# Design review: a nanobody against diphthamide biosynthesis protein 3

The starting design was a 126-residue nanobody modelled against diphthamide biosynthesis protein 3 from Dikarya, with all three CDRs touching the target.

Target sequence: MPVSYYDEIELEDMSYDEEKDLFHYPCPCGDRFEITRSQLKDAEDVARCPSCSLIIRVVFDPIDFEDDDEPPRNTVDTSSNSVVAAAA

Starting nanobody: QVQLVESGGGLVQPGGSLRLSCAASGSDSSFLGAGWYRQAPGKQRELVAHIYDNGGADYADSVKGRFTISRDNAKNTVYLQMNSLKPEDTAVYYCNELRVAPSHHHHGFYEVYESWGQGTQVTVSS

The two are predicted to dock like this:
Amino acid sequence: MPVSYYDEIELEDMSYDEEKDLFHYPCPCGDRFEITRSQLKDAEDVARCPSCSLIIRVVFDPIDFEDDDEPPRNTVDTSSNSVVAAAA
Amino acid sequence: QVQLVESGGGLVQPGGSLRLSCAASGSDSSFLGAGWYRQAPGKQRELVAHIYDNGGADYADSVKGRFTISRDNAKNTVYLQMNSLKPEDTAVYYCNELRVAPSHHHHGFYEVYESWGQGTQVTVSS
Repeated sequence: MPVSYYDEIELEDMSYDEEKDLFHYPCPCGDRFEITRSQLKDAEDVARCPSCSLIIRVVFDPIDFEDDDEPPRNTVDTSSNSVVAAAA
Repeated sequence: QVQLVESGGGLVQPGGSLRLSCAASGSDSSFLGAGWYRQAPGKQRELVAHIYDNGGADYADSVKGRFTISRDNAKNTVYLQMNSLKPEDTAVYYCNELRVAPSHHHHGFYEVYESWGQGTQVTVSS
């Protein structure tokens, strides 16, 4: 059966919650869509809102989660991390 | 399109109670969530209470323990029970509803519609 989404969102446009190890995006219901790192590693691409039935499709490259569990961390306190992907 | 009809506002003495109603009509869209907001003269509109589709609710700190948001699904009506009213609760109260329906233009997707009531005055004064 076809699945209906509220939206389709690039993973890089989602925010990361370090405490819960998940990515999230605002839900129109007032809560947020969530997808965990573990779900992305399992190649799941649906983020769900815990407070309503809406879902979004998460667009990401699954290879980013297949074989590198923990990239080196190097914190630089000079700017936003908008270019961190290029520097890491 | 969903039309929201608000009722239940009025003049009440401090310590009194009012129950606001927000009835939705005119649509085959599905309920996604609702809220009550208030705006006092010279102030910005603020969220008072929000109810999610799953029945959970959030409240502004200033009204916790005194106000309760609820929904009667059969009547398509959202309520705000306001107890222990204070003069600082004086404001115009607006209901807001979010609803979802299949998109006619984007196959496989839903559209979310936001609707507002026209507001109802609540005045708490001796």

All structures and binding changes described here were computed rather than measured. Numbering is sequential along each chain and follows no antibody scheme.

CDR1 and CDR2 sat against the target loops carrying Cys29 and Cys52. Binder Leu32 bridged those cysteines, Tyr52 lay across both loops, and His50 and Asn54 hydrogen-bonded to the target backbone. In CDR3, Leu98 touched target Cys29, Gly108 to Tyr110 ran alongside target Ser4 to Glu8, and Val112 met target Tyr6 and Pro28.

## 1. Leu32→Ile, Tyr52→His, Phe109→Glu

Together, Leu32→Ile, Tyr52→His and Phe109→Glu were predicted to weaken binding. Binder Phe109 had rested on target Tyr5, Asp7 and Glu8, so glutamate may have met charge repulsion. Without a reliable pose, however, no single mutation could be blamed.

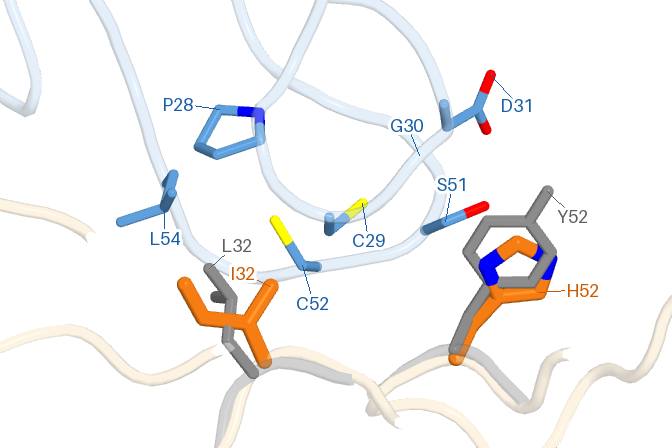
Tyr52→His and Leu32→Ile are overlaid on the earlier pose near target Cys29, Asp31 and Cys52, with old side chains gray, new ones orange and target residues blue. Dashes in these pictures mark polar contacts in a single prediction; only those that persist from model to model count as bonds in the text.

## 2. Asn54→Thr, Leu98→Tyr, Tyr110→Phe

The predicted effect of Asn54→Thr, Leu98→Tyr and Tyr110→Phe was negative, and the starting design remained the running best. The candidate's placement was uncertain. Threonine may have lost asparagine's hydrogen bond to the target Pro50 backbone, or tyrosine may have crowded target Cys29.

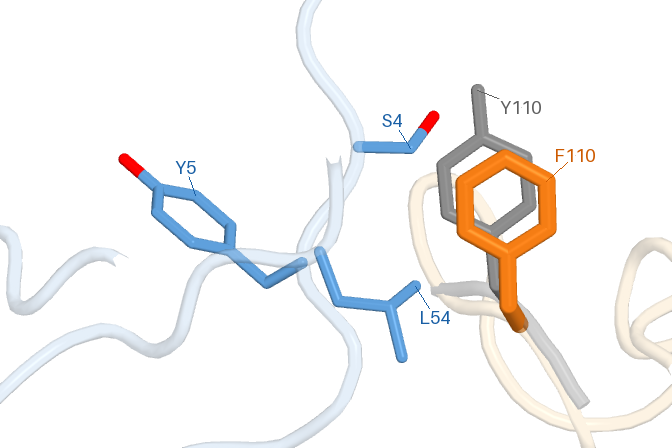
Tyr110→Phe is shown beside target Ser4, Tyr5 and Leu54.

## 3. Asp53→Glu

Asp53→Glu was predicted to strengthen binding greatly and became the running best. In CDR2, aspartate had simply rested against target Cys52. Glutamate kept that contact, hydrogen-bonded to the backbone and side chain of target Ser53, and gained a backbone-to-backbone bond with target Ser51. The extra methylene probably brought the same charge within reach of new partners.

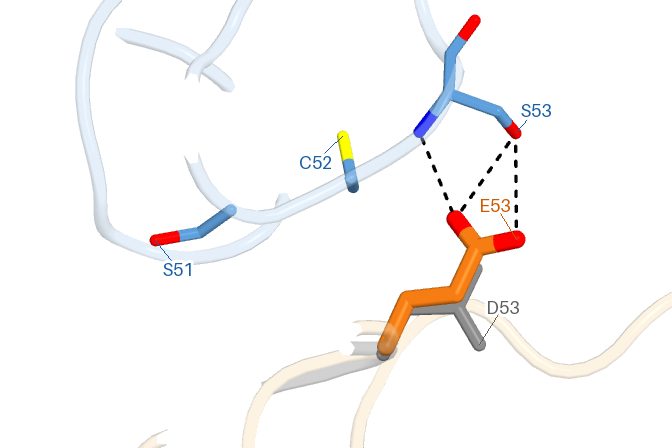
Asp53→Glu is shown with target Ser51, Cys52 and Ser53.

## 4. Tyr52→Gly

Tyr52→Gly was predicted to destabilize the complex severely. The binder's ring had covered target Cys29, Gly30, Asp31 and Ser51, and no dependable pose emerged without it. Glycine presumably removed that packing and loosened CDR2.

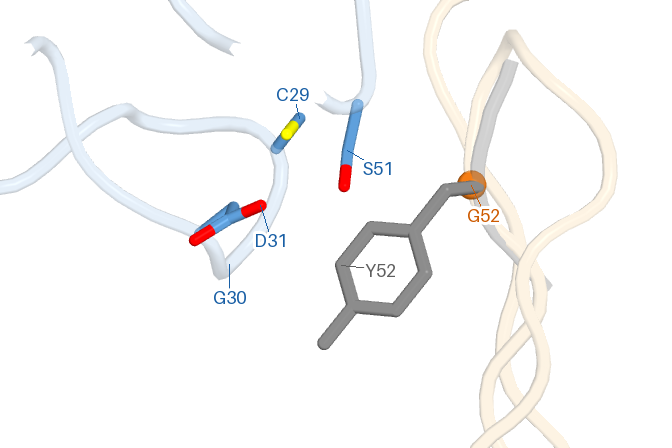
Tyr52→Gly is overlaid on the earlier pose beside target Cys29, Gly30, Asp31 and Ser51.

## 5. Leu98→Phe, Ala101→Glu, Phe109→Tyr

The CDR3 mutations Leu98→Phe, Ala101→Glu and Phe109→Tyr were predicted to be highly damaging. The nanobody shifted: Phe98 left target Cys29 and only grazed Pro28, while binder Tyr109 kept target Tyr5 and Asp7 but lost the running best's contacts with Tyr6 and Glu8. Position 101 had no stable partner either way. Either larger aromatic side chain may have fitted poorly.

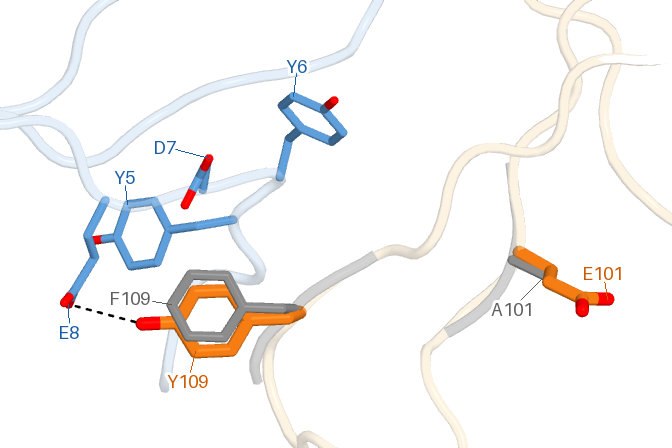
Phe109→Tyr and Ala101→Glu are shown with target Tyr5 through Glu8.

## 6. Tyr52→His

On its own, Tyr52→His was predicted to weaken binding sharply. The complex could not be modelled with confidence. The smaller, more polar ring probably could not replace tyrosine's broad contact from target Cys29 across to Ser51.

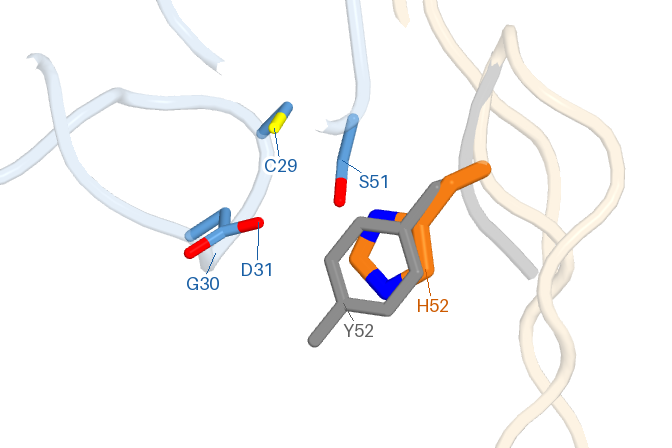
Tyr52→His is shown against target Cys29, Gly30, Asp31 and Ser51.

## 7. Glu53→Asn, Leu98→Ile, Phe109→Val

Glu53→Asn, Leu98→Ile and Phe109→Val had a strongly negative predicted effect, with no trustworthy pose. Asparagine may have fallen short of target Ser53, isoleucine changed the branching beside target Cys29, and valine offered less surface to target Tyr5 through Glu8. Their contributions could not be separated.

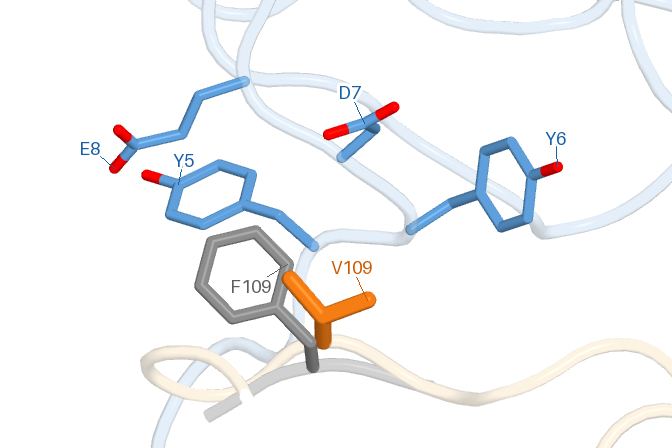
Phe109→Val is shown beside target Tyr5 through Glu8.

## 8. Glu53→Ser, Gly108→Asp, Tyr110→Phe

Combining Glu53→Ser, Gly108→Asp and Tyr110→Phe was predicted to destabilize the complex greatly. The new contacts were unresolved. Serine probably lacked the reach to target Ser53, and replacing flexible glycine may have strained the backbone bonds that binder positions 108 and 110 had made with target Tyr5.

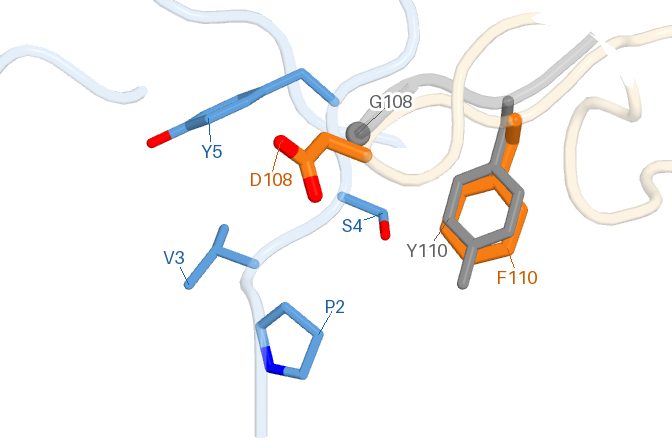
Tyr110→Phe and Gly108→Asp are shown along target Pro2 through Tyr5.

## 9. Leu32→Tyr, Asn54→Gln, Phe109→Leu

Leu32→Tyr, Asn54→Gln and Phe109→Leu were predicted to weaken binding substantially, and no clear arrangement emerged. Tyrosine may have been too bulky for leucine's place against target Cys29, Cys52 and Leu54. Glutamine also lengthened an amide side chain that had already reached target Pro50, and position 109 lost its ring.

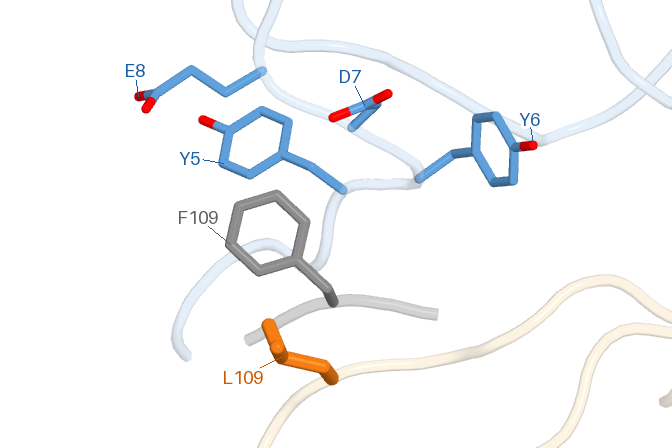
Phe109→Leu is overlaid on the earlier pose near target Tyr5 through Glu8.

## 10. Leu32→Trp, Asn54→Asp, Leu98→Phe

The candidate carrying Leu32→Trp, Asn54→Asp and Leu98→Phe had a strongly negative predicted effect and could not be placed reliably. Both leucines had touched target Cys29, where two rings may have caused crowding. Aspartate also lacked the amide donor that probably bonded to the target Pro50 carbonyl.

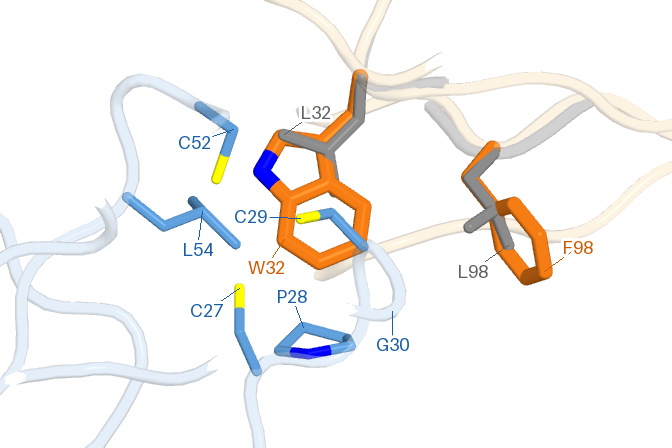
Leu32→Trp and Leu98→Phe are overlaid on the earlier pose around target Pro28, Cys29 and Cys52.

## 11. Tyr110→Lys

Tyr110→Lys was predicted to be advantageous and joined Glu53 in the running best. Lysine kept the contact with target Ser4 and the backbone bond to Tyr5, and added packing against Tyr5, plausibly through its long aliphatic stem. Nearby, binder His106 reached target Pro2, while binder Gly108 lost its bond to Tyr5.

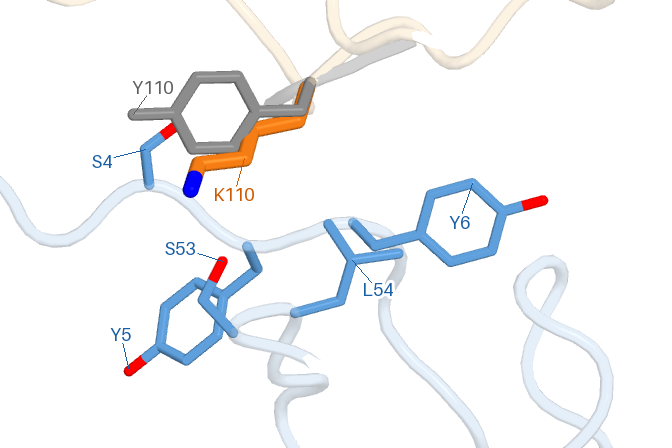
Tyr110→Lys is shown with target Ser4, Tyr5, Tyr6, Ser53 and Leu54.

## 12. Asn54→Ser, His106→Tyr, Val112→Ile

Asn54→Ser, His106→Tyr and Val112→Ile were predicted to destabilize the complex. Binder Ser54 held on to target Ser51 but lost the Pro50 hydrogen bond, and Tyr106 preserved the contact with target Pro2. Binder Ile112 touched target Tyr6 and Leu54, as valine had, but lost Pro28, and binder Leu32 left target Cys29. Any of these losses could have contributed.

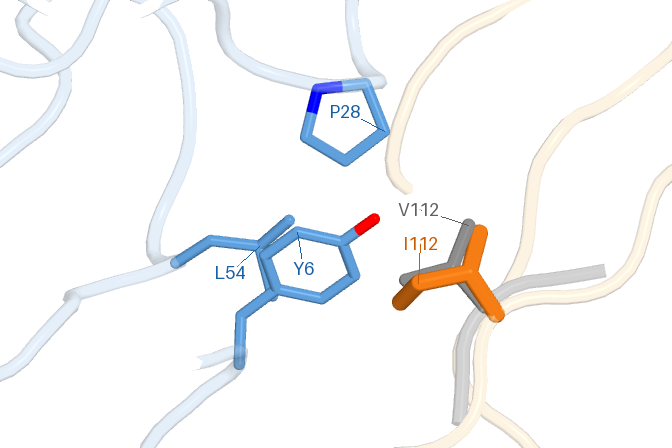
Val112→Ile is shown among target Tyr6, Pro28 and Leu54.

## 13. Asn54→Met

Asn54→Met was predicted to be severely damaging, leaving the pose undetermined. Asparagine had hydrogen-bonded to the backbones of target Pro50 and Ser51. Methionine's side chain could not donate such a bond, suggesting that the compact amide helped anchor CDR2.

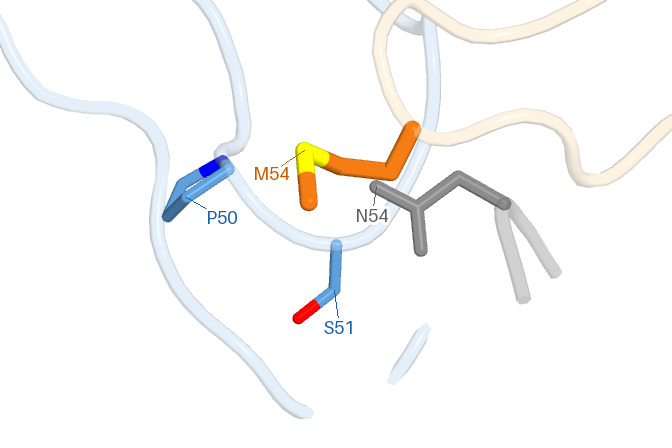
Asn54→Met is shown beside target Pro50 and Ser51.

## 14. Phe109→Val

Phe109→Val alone was predicted to weaken binding greatly. Phenylalanine had spanned target Tyr5 through Glu8, whereas valine only brushed Ser4 through Tyr6. The nanobody moved, and its Leu32, His106 and Val112 lost target Cys29, Pro2 and Pro28, respectively. The ring therefore seemed to position the wider interface.

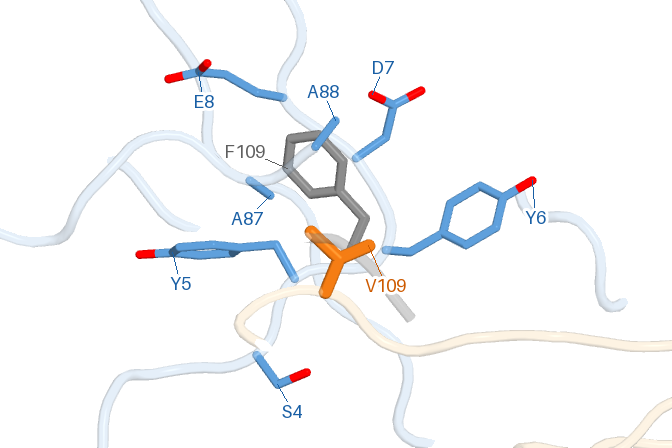
Phe109→Val is shown with target Ser4 through Glu8, Ala87 and Ala88.

## 15. Gly33→Ala, Leu98→Arg, Ala101→Glu

Gly33→Ala, Leu98→Arg and Ala101→Glu were predicted to stabilize the complex, and all three entered the running best. In CDR1, Ala33 added packing against target Cys29, perhaps filling a small gap. Binder Arg98 exchanged leucine's Cys29 contact for a hydrogen bond to the target Pro28 backbone, while position 101 still had no consistent partner. Binder Leu32 gained target Pro28, although His106 lost target Pro2 and Val112 lost target Leu54. The benefit could not be assigned to one mutation.

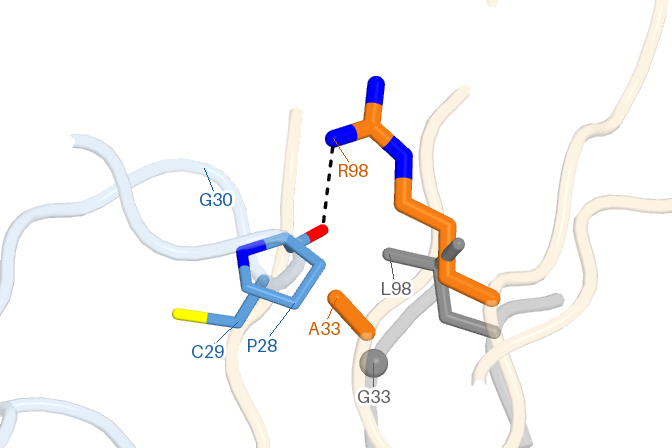
Leu98→Arg and Gly33→Ala are shown around target Pro28, Cys29 and Gly30.

## 16. Leu32→Gly, Asn54→Arg, Gly108→Glu

Leu32→Gly, Asn54→Arg and Gly108→Glu were predicted to be very damaging, and no credible pose resulted. Glycine presumably gave up leucine's packing against target Pro28, Cys29, Cys52 and Leu54, while arginine may have been too long for the Pro50 bond. Binder Gly108 had only skimmed target Ser4, so its contacts explained little.

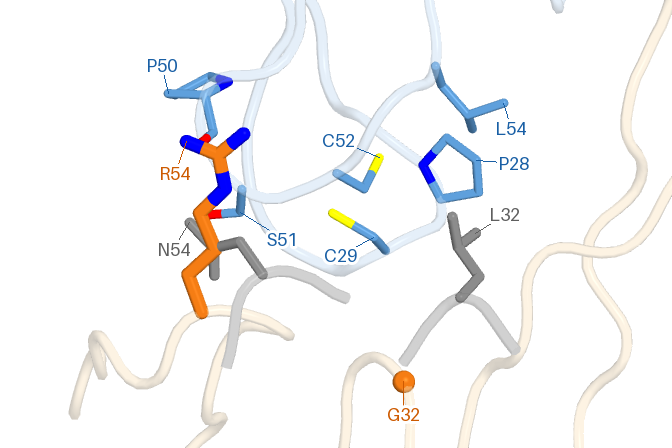
Asn54→Arg and Leu32→Gly are shown near target Cys29, Pro50, Ser51 and Cys52.

## The final design and what the target favored

Candidate 15 was the best overall, carrying Gly33→Ala, Asp53→Glu, Leu98→Arg, Ala101→Glu and Tyr110→Lys. Its interface was modelled with confidence, and it was predicted to bind far more strongly than the start.

Final nanobody: QVQLVESGGGLVQPGGSLRLSCAASGSDSSFLAAGWYRQAPGKQRELVAHIYENGGADYADSVKGRFTISRDNAKNTVYLQMNSLKPEDTAVYYCNERRVEPSHHHHGFKEVYESWGQGTQVTVSS

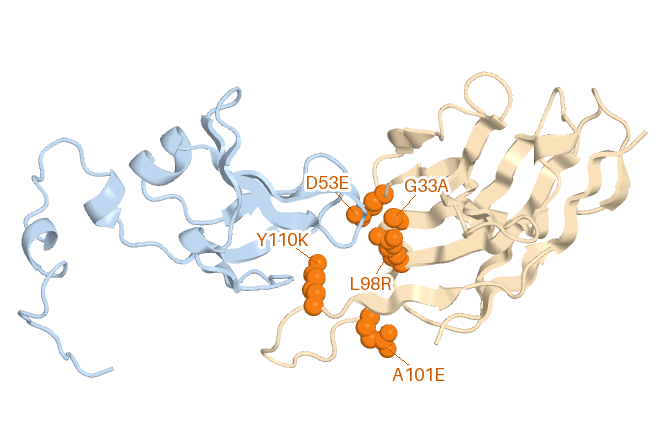
The final complex is shown with the target pale blue, the binder pale orange and side chains that differ from the start as orange spheres.

The predictions favored a binder that held both cysteine-bearing loops while pairing its backbone with the target's N-terminal segment. Single mutations gave the clearest evidence. They favored tyrosine at binder position 52 across the loops, glutamate at 53 to reach target Ser53, asparagine at 54 for the target Pro50 backbone, and phenylalanine at 109 along target Tyr5 to Glu8. At 110, lysine was preferred to tyrosine, with the backbone bond preserved.

Support for the binder's medium-sized aliphatic Leu32 and Val112, small Ala33 and hydrogen-bonding Arg98 came only from combined mutations, and Glu101 had no evident role. Binder His50 bonded to the target Cys29 backbone but was never varied. The predictions argued against shrinking the rings at 52 or 109 and replacing the amide at 54. More tentatively, they disfavored aromatic bulk at 32 or 98 and acidic side chains at 108.